# Nanobody mutations against a Cap16 NUDIX domain protein

The target is CD-NTase-associated protein 16 (Cap16), a NUDIX domain-containing protein from Pseudonocardiaceae.

Target sequence, possibly a single domain: MKEVWGDTVRTRSPVRISFSALLRVVDDDRYVLFASRTRPGACGPPGGVFKYFAPAARILESLEFQQERIGVQPERARWDLRGLLPASAVREVQKWFLTGAYRETATECLRRELHEELHEVGLAHLAPQASSLAFSHVRTVVEGPHPVHGRPYWQLRRFEVYDMVTDSGDALRLRARLAACGRDDAYPDVISANWDDIAHGRLGKALIAPPSSFLLGPTRLAPDVPPLR

Starting nanobody, numbered sequentially along the chain: EVQLVESGGGLVQPGGSLRLSCAASGYPFSSLVIGWYRQAPGKGREFVAAIFPRGSTYYADSVKGRFTISRDNSKNTVYLQMNSLRAEDTAVYYCAALDVRDFDKDYWGQGTQVTVSS

Co-folded model of the target and the binder:
């Protein structure tokens, strides 16, 4: 597998990194998104940031990885592969990530994230079905390191996009239920968005997270937006 | 939660020195990554220097060898010692806590003006 190595821009600024898995659920050219619990009024693909296991803490410490804190409540982001690194360590953290050592696989990440998110969007009865799902890789997008307008850091983000493998009755049923819920006003936290909605970054009053573009293809279609007030 | 206050700016001749201070409160200081940034009129903010909790320091190429970032955990303060100042160093200097975010909000100080002129 070839990642983008030749486009690394030299920088001396600290780099914010995040490594995420995103789940693509599509039916009739419409994509399932979930309302965000952390950004009211926003939505994005199911999925989230990979977690690392305790043995990796020493590896990441040697690279001076500083896990990102969300205000004064850092426990919710514990073990997330999201945080700050010296620019000189960015290549090594990516090499470590590609080994798979002492971190979630994409399958483990997506199962955990989907289980949690089904509870959050009012589909808790479907959450046990997430624990047996398999996924197939669609694409990986690595953005950066680039300066971020208005921010004190450069940023590198890795997005791994996956389809749900529907080789069992439970997986097929879950996929169908998610697509149906996205079209059903009874489930306001499950959103059905087409290409234009994602490209324009909104559906009605909901703002769509710009990385949702990676469900469509390898290119970001909208810039990141500042937090809503 | 995190509050940052810069001080120590002023007018200085080329070749002179200044020491900027960044006092932090509202969060455990010893665990913060603190950076200095500067913004000249009509330009974007640019990275100057950063110090990590374990004491490692990083510098923009334009200031390396002339500026030194340091921290004093007993005073919750990060310093930027600026030597051999040049006219191109004229800017508002900001400190930031780089590894703490509240939602998508970053934490900046209000800035301190440094002017290098004859």
């Amino acid at each position: 597998m070839k990642e983008v190595w030749g486009d690394t821009v030299r920088t001396r600024s600290p780099v914010r990194i995040s490594f995420s898995a995103l789940l693509r659920v599509v039916d009739d050219d419409r994509y399932v998104l979930f309302a965000s619990r952390t950004r009211p009024g926003a939505c994005g693909p199911p999925g989230g940031v990979f977690k690392y296991f305790a043995p990796a803490a020493r590896i990441l410490e040697s690279l001076e990885f500083q896990q990102e804190r969300i205000g004064v409540q850092p426990e919710r982001a514990r073990w997330d592969l999201r945080g700050l690194l010296p620019a000189s360590a960015v290549r090594e953290v990516q090499k470590w990530f590609l080994t798979g050592a002492y971190r979630e696989t994409a399958t483990e990440c997506l199962r955990r994230e989907l289980h949690e998110e089904l509870h959050e969007v009012g589909l808790a009865h479907l959450a046990p079905q997430a624990s047996s799902l398999a996924f197939s890789h669609v694409r990986t997008v690595v953005e950066g390191p680039h300066p971020v307008h208005g921010r004190p850091y450069w940023q590198l983000r890795r997005f791994e996009v996956y389809d749900m493998v529907t080789d069992s009755g439970d997986a097929l049923r879950l996929r169908a239920r998610l697509a149906a819920c996205g079209r059903d006003d009874a489930y306001p936290d499950v959103i059905s968005a087409n290409w234009d909605d994602i490209a324009h970054g909104r559906l009605g009053k909901a703002l769509i997270a710009p990385p949702s573009s990676f469900l469509l293809g390898p290119t970001r279609l909208a810039p990141d937006v500042p937090p809503l007030r | 939660e995190v509050q940052l206050v810069e001080s120590g700016g002023g007018l200085v001749q080329p070749g002179g020195s200044l020491r900027l201070s960044c006092a932090a409160s509202g969060y455990p200081f010893s665990s913060l990554v603190i950076g200095w940034y500067r913004q000249a009129p009509g330009k974007g903010r640019e990275f100057v220097a950063a110090i990590f909790p374990r004491g490692s320091t990083y510098y923009a190429d334009s200031v390396k060898g002339r500026f030194t970032i340091s921290r004093d955990n007993s005073k919750n303060t990060v310093y930027l010692q600026m030597n051999s100042l040049r006219a191109e160093d004229t800017a508002v200097y900001y400190c930031a806590a780089l590894d703490v975010r509240d939602f998508d909000k970053d934490y900046w100080g209000q800035g301190t003006q440094v002017t290098v002129s004859s």

All structures and outcomes here are computed predictions, and none comes from an assay.

## Round 1

Problem: The starting nanobody is the first reference. Its Tyr27 (CDR1) rests against target Arg69, and Tyr59 (CDR2) grazes target Arg12. What follows from Tyr27 to Phe with Tyr59 to Val?

Solution: The pair is computed to be neutral, so the reference stays. Phe27 keeps target Arg69 and adds Val72, while Val59 remains peripheral. Neither hydroxyl seems necessary.

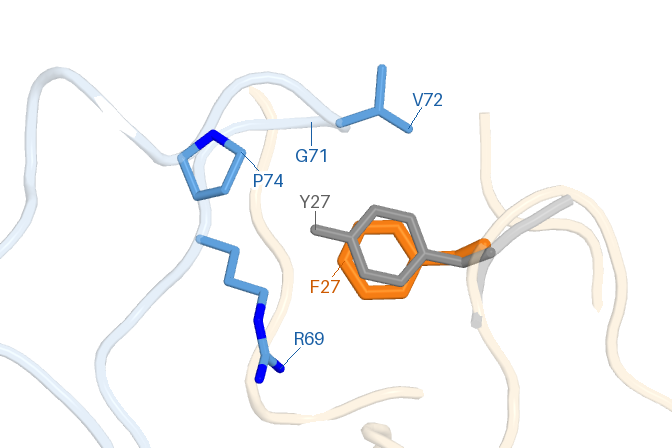
Tyr27 to Phe near Arg69 and Val72, with the old side chain gray, the new one orange and target residues blue. In every panel, a dashed line is a polar contact in that particular model; a bond that most other predictions lack is treated as absent in the text.

## Round 2

Problem: Phe52 (CDR2) packs against target Pro14, Glu64, Gln66, Leu85 and Pro86, while Lys105 (CDR3) has no lasting contact. How do Phe52 to Arg and Lys105 to Tyr fare?

Solution: Together they are computed to be strongly unfavorable, with no reliable binding mode. A charge probably suits this largely nonpolar patch poorly, though Tyr105 may contribute.

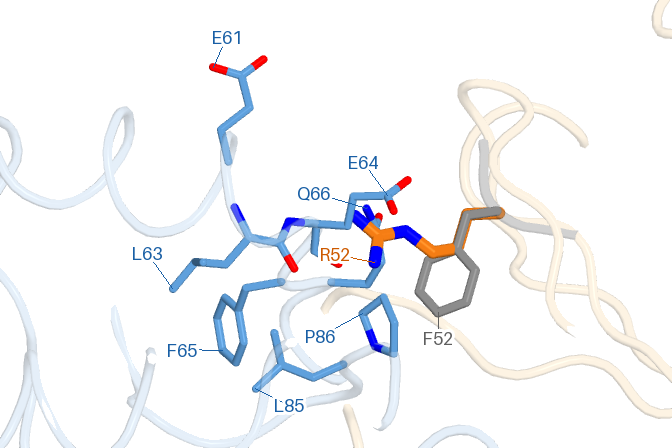
Phe52 to Arg, overlaid on the reference pose, near target Glu64, Gln66, Leu85 and Pro86.

## Round 3

Problem: Leu98 (CDR3) touches target Pro14, Leu84 and Pro152, sharing Pro14 with Phe52. What about Phe52 to Asp with Leu98 to His?

Solution: The computed effect is strongly unfavorable, and the nanobody's placement becomes uncertain. Both mutations put polar groups against nonpolar surface, so either could be responsible.

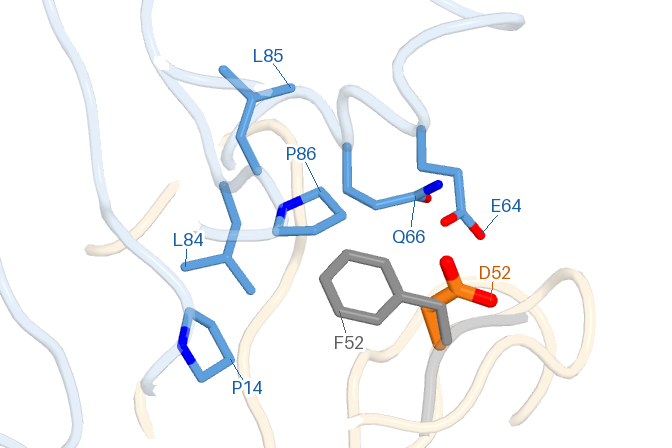
Phe52 to Asp, overlaid on the reference pose, near target Pro14, Leu84 and Pro86.

## Round 4

Problem: Ser31 (CDR1) hydrogen-bonds to target Arg69 through both backbone and side chain. What does Ser31 to Ala do?

Solution: It is computed to be neutral and is not kept. The backbone bond survives, suggesting that the hydroxyl adds little.

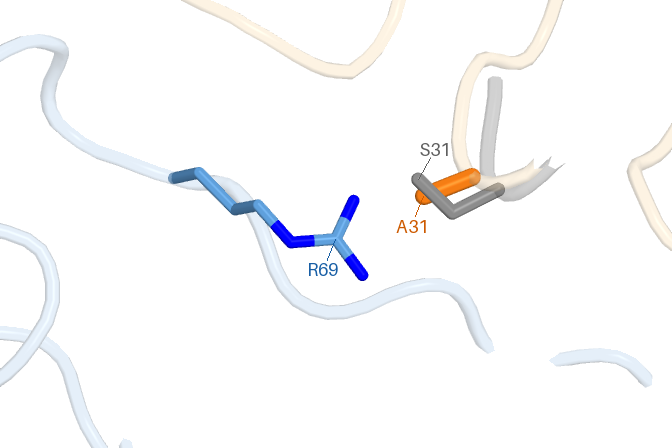
Ser31 to Ala beside target Arg69.

## Round 5

Problem: Ser56 (CDR2) hydrogen-bonds to target Glu64, and Phe103 (CDR3) lies against target Thr38. What happens with Ser56 to Gln and Phe103 to Tyr?

Solution: This combination is computed to be strongly unfavorable. No dependable pose emerges, and the contacts do not explain why.

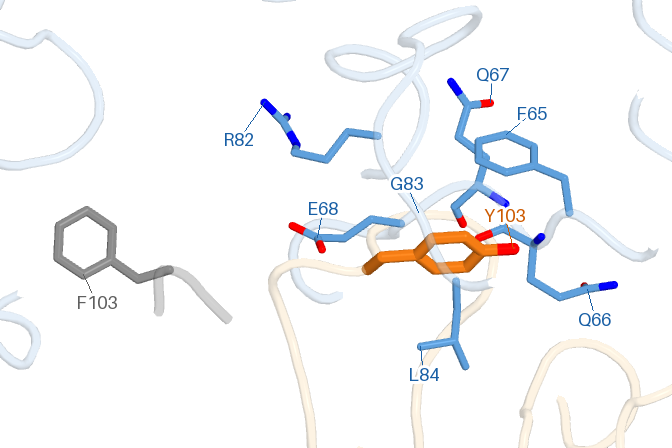
Phe103 to Tyr, overlaid on the reference pose, near target Gln66, Glu68 and Leu84.

## Round 6

Problem: How does Ser56 to Lys, at that bond to target Glu64, fare alongside Tyr59 to Asp, at the edge of target Arg12?

Solution: The computed result is neutral, leaving the reference unchanged. Lys56 packs against target Glu64, but both Ser56's and Tyr58's hydrogen bonds to it are gone. Despite complementary charges, neither new residue forms a salt bridge.

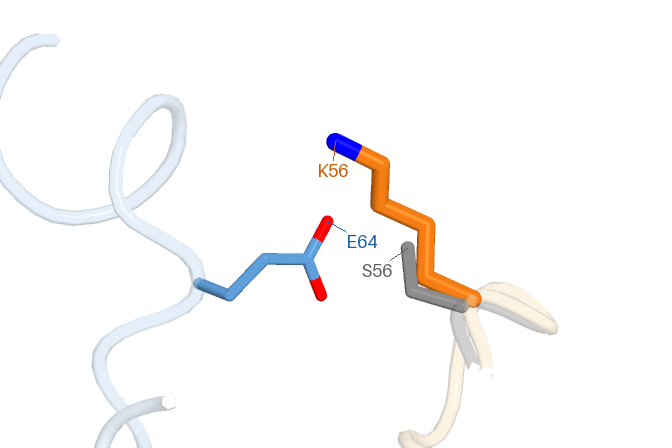
Ser56 to Lys beside target Glu64.

## Round 7

Problem: Asp106 (CDR3) forms a salt bridge with target Arg151 and touches Pro152. What comes of Asp106 to Glu?

Solution: The mutation is computed to be strongly unfavorable, with no trustworthy pose. The charge is unchanged, so the extra methylene may misplace the carboxylate against this target loop.

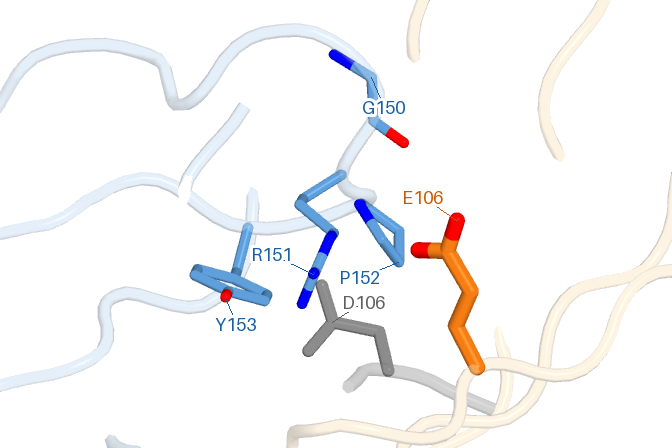
Asp106 to Glu near target Gly150, Arg151 and Pro152.

## Round 8

Problem: What if Asp106 to Glu, beside target Arg151, is joined by Phe52 to Leu, on the patch around target Pro14 and Pro86?

Solution: The pair is computed to be strongly unfavorable, again without a settled pose. Glu106 does this alone, so little can be inferred about Leu52.

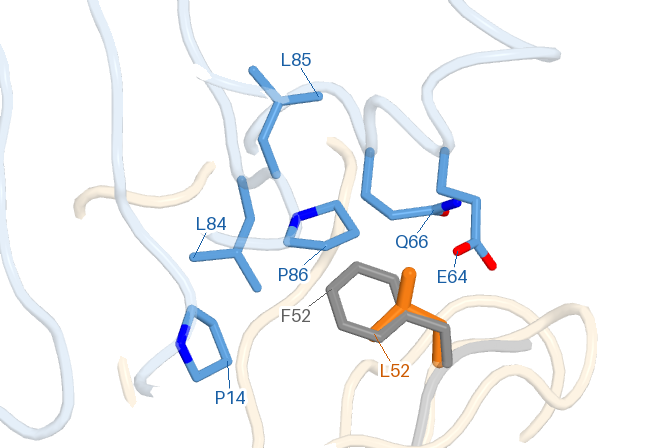
Phe52 to Leu, overlaid on the reference pose, near target Pro14, Leu85 and Pro86.

## Round 9

Problem: Val100 (CDR3) only brushes target Arg69. What is the effect of Val100 to Ile?

Solution: It is computed to make no real difference and is set aside. Ile100 stays marginal, and neighboring Arg101 loses its salt bridge to target Glu68. The added methyl apparently finds nothing to fill.

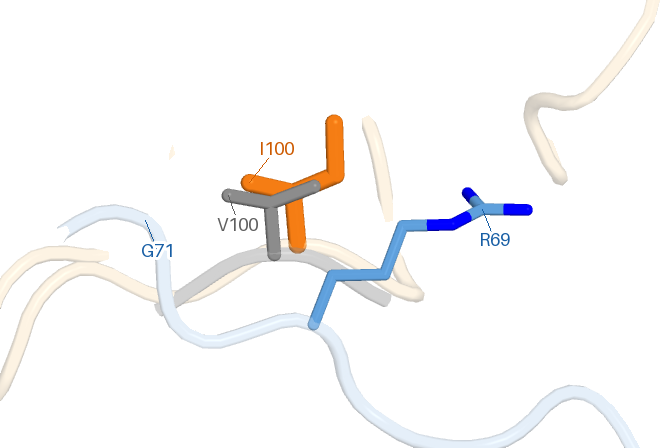
Val100 to Ile near target Arg69 and Gly71.

## Round 10

Problem: Pro53 (CDR2) sits against target Gln66, and Phe103 against target Thr38. How do Pro53 to Ala and Phe103 to Ser perform?

Solution: They are computed to be neutral, and the reference holds. Ala53 scarcely reaches target Gln66, and Ser103 just grazes target Leu228. Neither original contact seems essential in this pose.

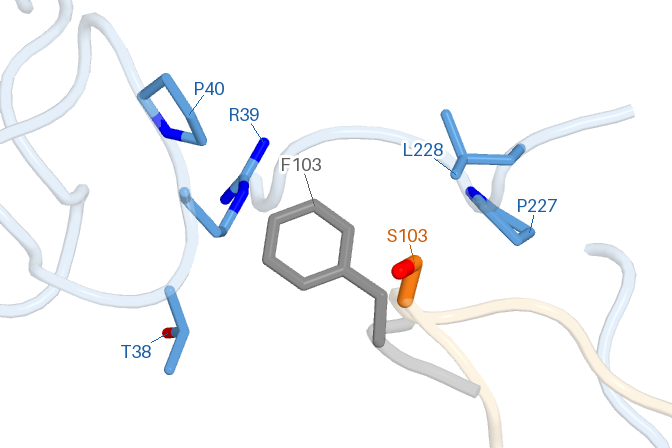
Phe103 to Ser near target Thr38, Pro227 and Leu228.

## Round 11

Problem: Asp106 still pairs with target Arg151 and lies against Pro152. What does Asp106 to His bring?

Solution: This mutation is computed to be favorable, and the variant becomes the reference. His106 hydrogen-bonds to the backbone of target Gly150 and packs against Arg151 and Pro152. The pose shifts: Phe52 gains target Leu84 and Leu98 gains target Tyr153, while Tyr27 leaves target Arg69. Across Asp, Glu and His, fit to the loop appears to matter more than negative charge.

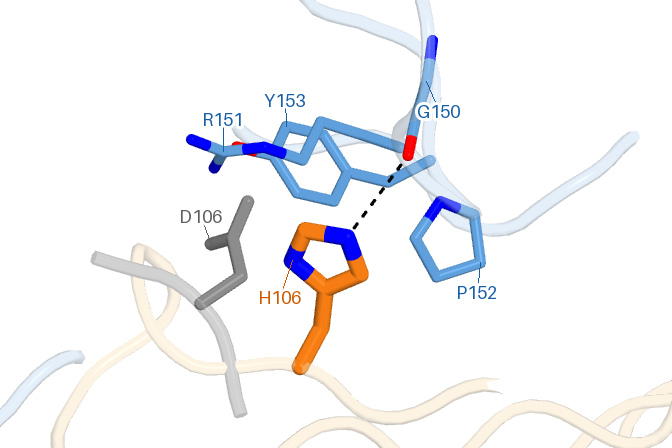
Asp106 to His near target Gly150, Arg151 and Pro152.

## Round 12

Problem: Phe52 now touches target Pro14, Gln66, Leu84, Leu85 and Pro86. How does Phe52 to Asp fare alone?

Solution: The computed outcome is strongly unfavorable, with no reliable placement. A small, charged side chain likely forfeits the ring's packing and is costly to bury among leucines and prolines.

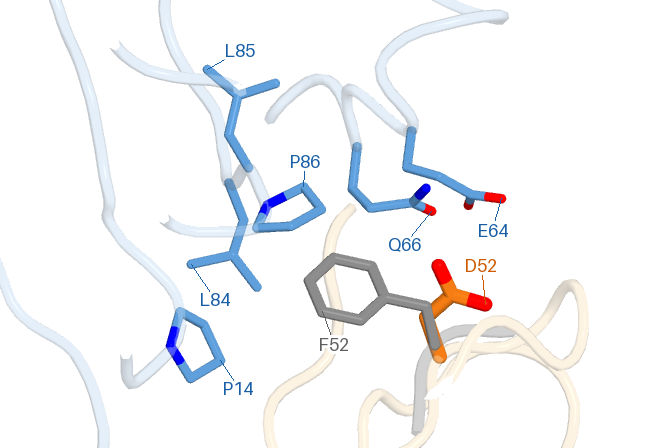
Phe52 to Asp, overlaid on the reference pose, near target Pro14, Leu84, Leu85 and Pro86.

## Round 13

Problem: In the current reference, Phe103 contacts target Arg16, Glu68, Gly83 and Leu84, and Pro53 still meets target Gln66. What results from Pro53 to Leu with Phe103 to Leu?

Solution: The pair is computed to be favorable, and both mutations enter the reference. Each leucine keeps its predecessor's partners. Leu103 adds a backbone hydrogen bond to target Glu68, although Asp102 now sits near that like charge. Leucine may let CDR3 settle more snugly, but either mutation could supply the gain.

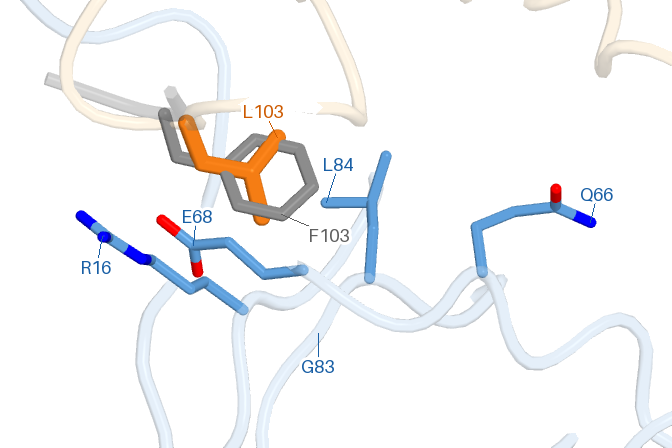
Phe103 to Leu near target Arg16, Glu68, Gly83 and Leu84.

## Round 14

Problem: Asp104 (CDR3) now forms a salt bridge with target Arg16. What changes with Asp104 to Glu?

Solution: The swap is computed to be neutral and is not adopted. Glu104 bridges both target Arg16 and Arg151. The extra pairing may be offset by the cost of ordering a longer side chain.

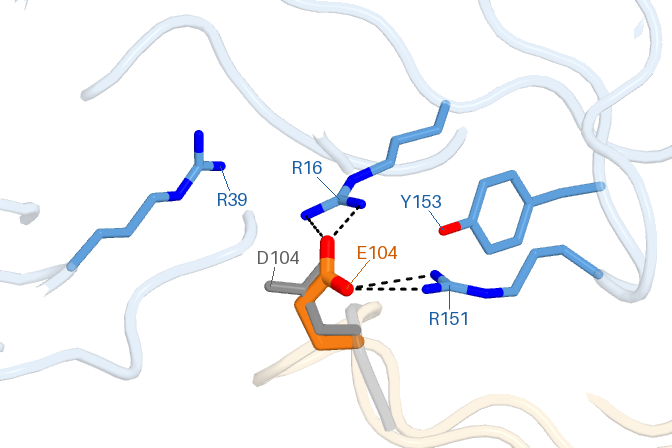
Asp104 to Glu near target Arg16 and Arg151.

## Round 15

Problem: Phe52 covers the patch around target Leu84, and Arg101 (CDR3) shares a backbone hydrogen bond with target Arg69. What about Phe52 to Leu with Arg101 to Leu?

Solution: These are computed to be strongly unfavorable, and the pose becomes uncertain. Leucine may cover the patch less well than a ring, but an effect of Leu101 on CDR3 cannot be excluded.

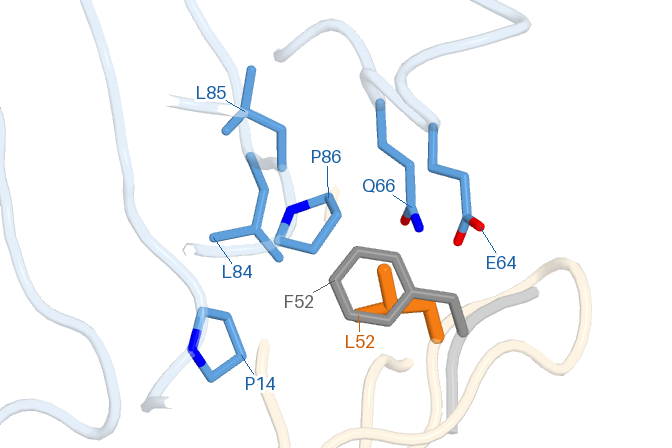
Phe52 to Leu near target Pro14, Leu84, Leu85 and Pro86.

## Round 16

Problem: Ala50 (CDR2) touches target Pro14, and Leu103 lies against target Arg16, Glu68, Gly83 and Leu84. How do Ala50 to Val and Leu103 to Val fare?

Solution: The computed effect is neutral, so neither is retained. Val50 keeps target Pro14, and Val103 trades target Gly83 and Leu84 for Tyr153. Tyr58 regains its bond to target Glu64, while His106 loses its bond to target Gly150. Gains and losses plausibly cancel.

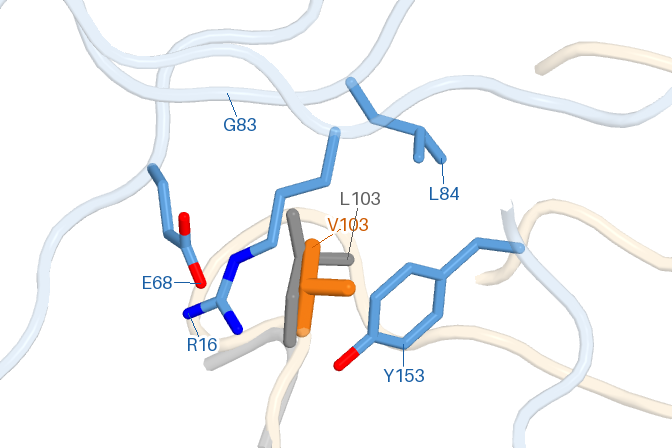
Leu103 to Val near target Arg16, Glu68, Leu84 and Tyr153.

## Round 17

Problem: Leu103 bonds through its backbone to target Glu68, and Asp104 pairs with target Arg16. What follows from Leu103 to Val with Asp104 to Trp?

Solution: The variant is computed to be strongly unfavorable. Trp104 packs against target Arg16, Arg151 and Pro227 without the salt bridge, and Val103 loses target Glu68. Since Val103 is tolerated in round 16, the likelier cause is a bulky, uncharged ring between arginines.

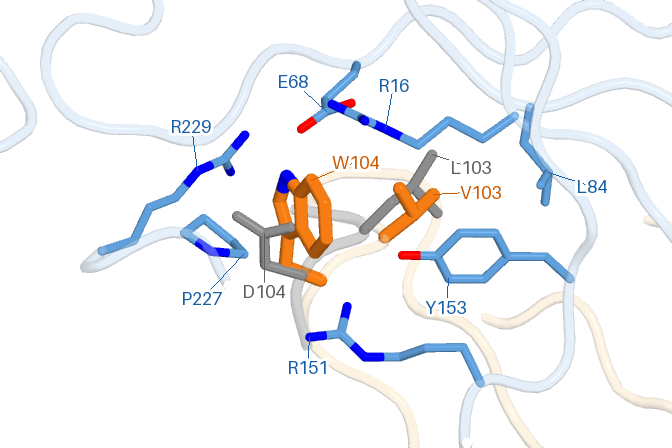
Leu103 to Val and Asp104 to Trp near target Arg16, Glu68, Arg151 and Pro227.

## The best design

The round 13 design is best overall, carrying Pro53 to Leu, Phe103 to Leu and Asp106 to His. It is computed to be far more favorable than the start, with a confidently predicted interface.

Final sequence: EVQLVESGGGLVQPGGSLRLSCAASGYPFSSLVIGWYRQAPGKGREFVAAIFLRGSTYYADSVKGRFTISRDNSKNTVYLQMNSLRAEDTAVYYCAALDVRDLDKHYWGQGTQVTVSS

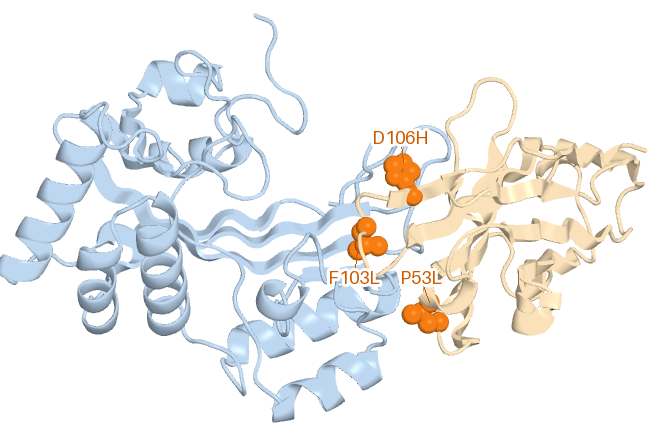
The final complex, with the target pale blue, the nanobody pale orange and the mutated side chains as orange spheres.

## What the target wants

The predictions favor a nonpolar center, with binder Phe52 over target Pro14, Leu84, Leu85 and Pro86, and binder Leu98 against target Leu84, Pro152 and Tyr153. They favor histidine at binder position 106, along the target's Gly150 to Pro152 loop, and leucines at 53 and 103, a benefit seen only as a pair. Position 104 suits either acid, facing target Arg16.

Around this center, the modelled nanobody uses framework Tyr37 and Trp108 on target Pro152, and Phe47 on target Pro14. Its Arg54 and Asp61 form salt bridges with target Glu61 and Arg12, respectively, though none of these five positions is varied here.

The predictions argue most clearly against Asp at binder position 52 and Glu at 106, and less directly against other replacements for Phe52 or Trp at 104. The peripheral mutations at 27, 31, 59 and 100 offer no computed gain.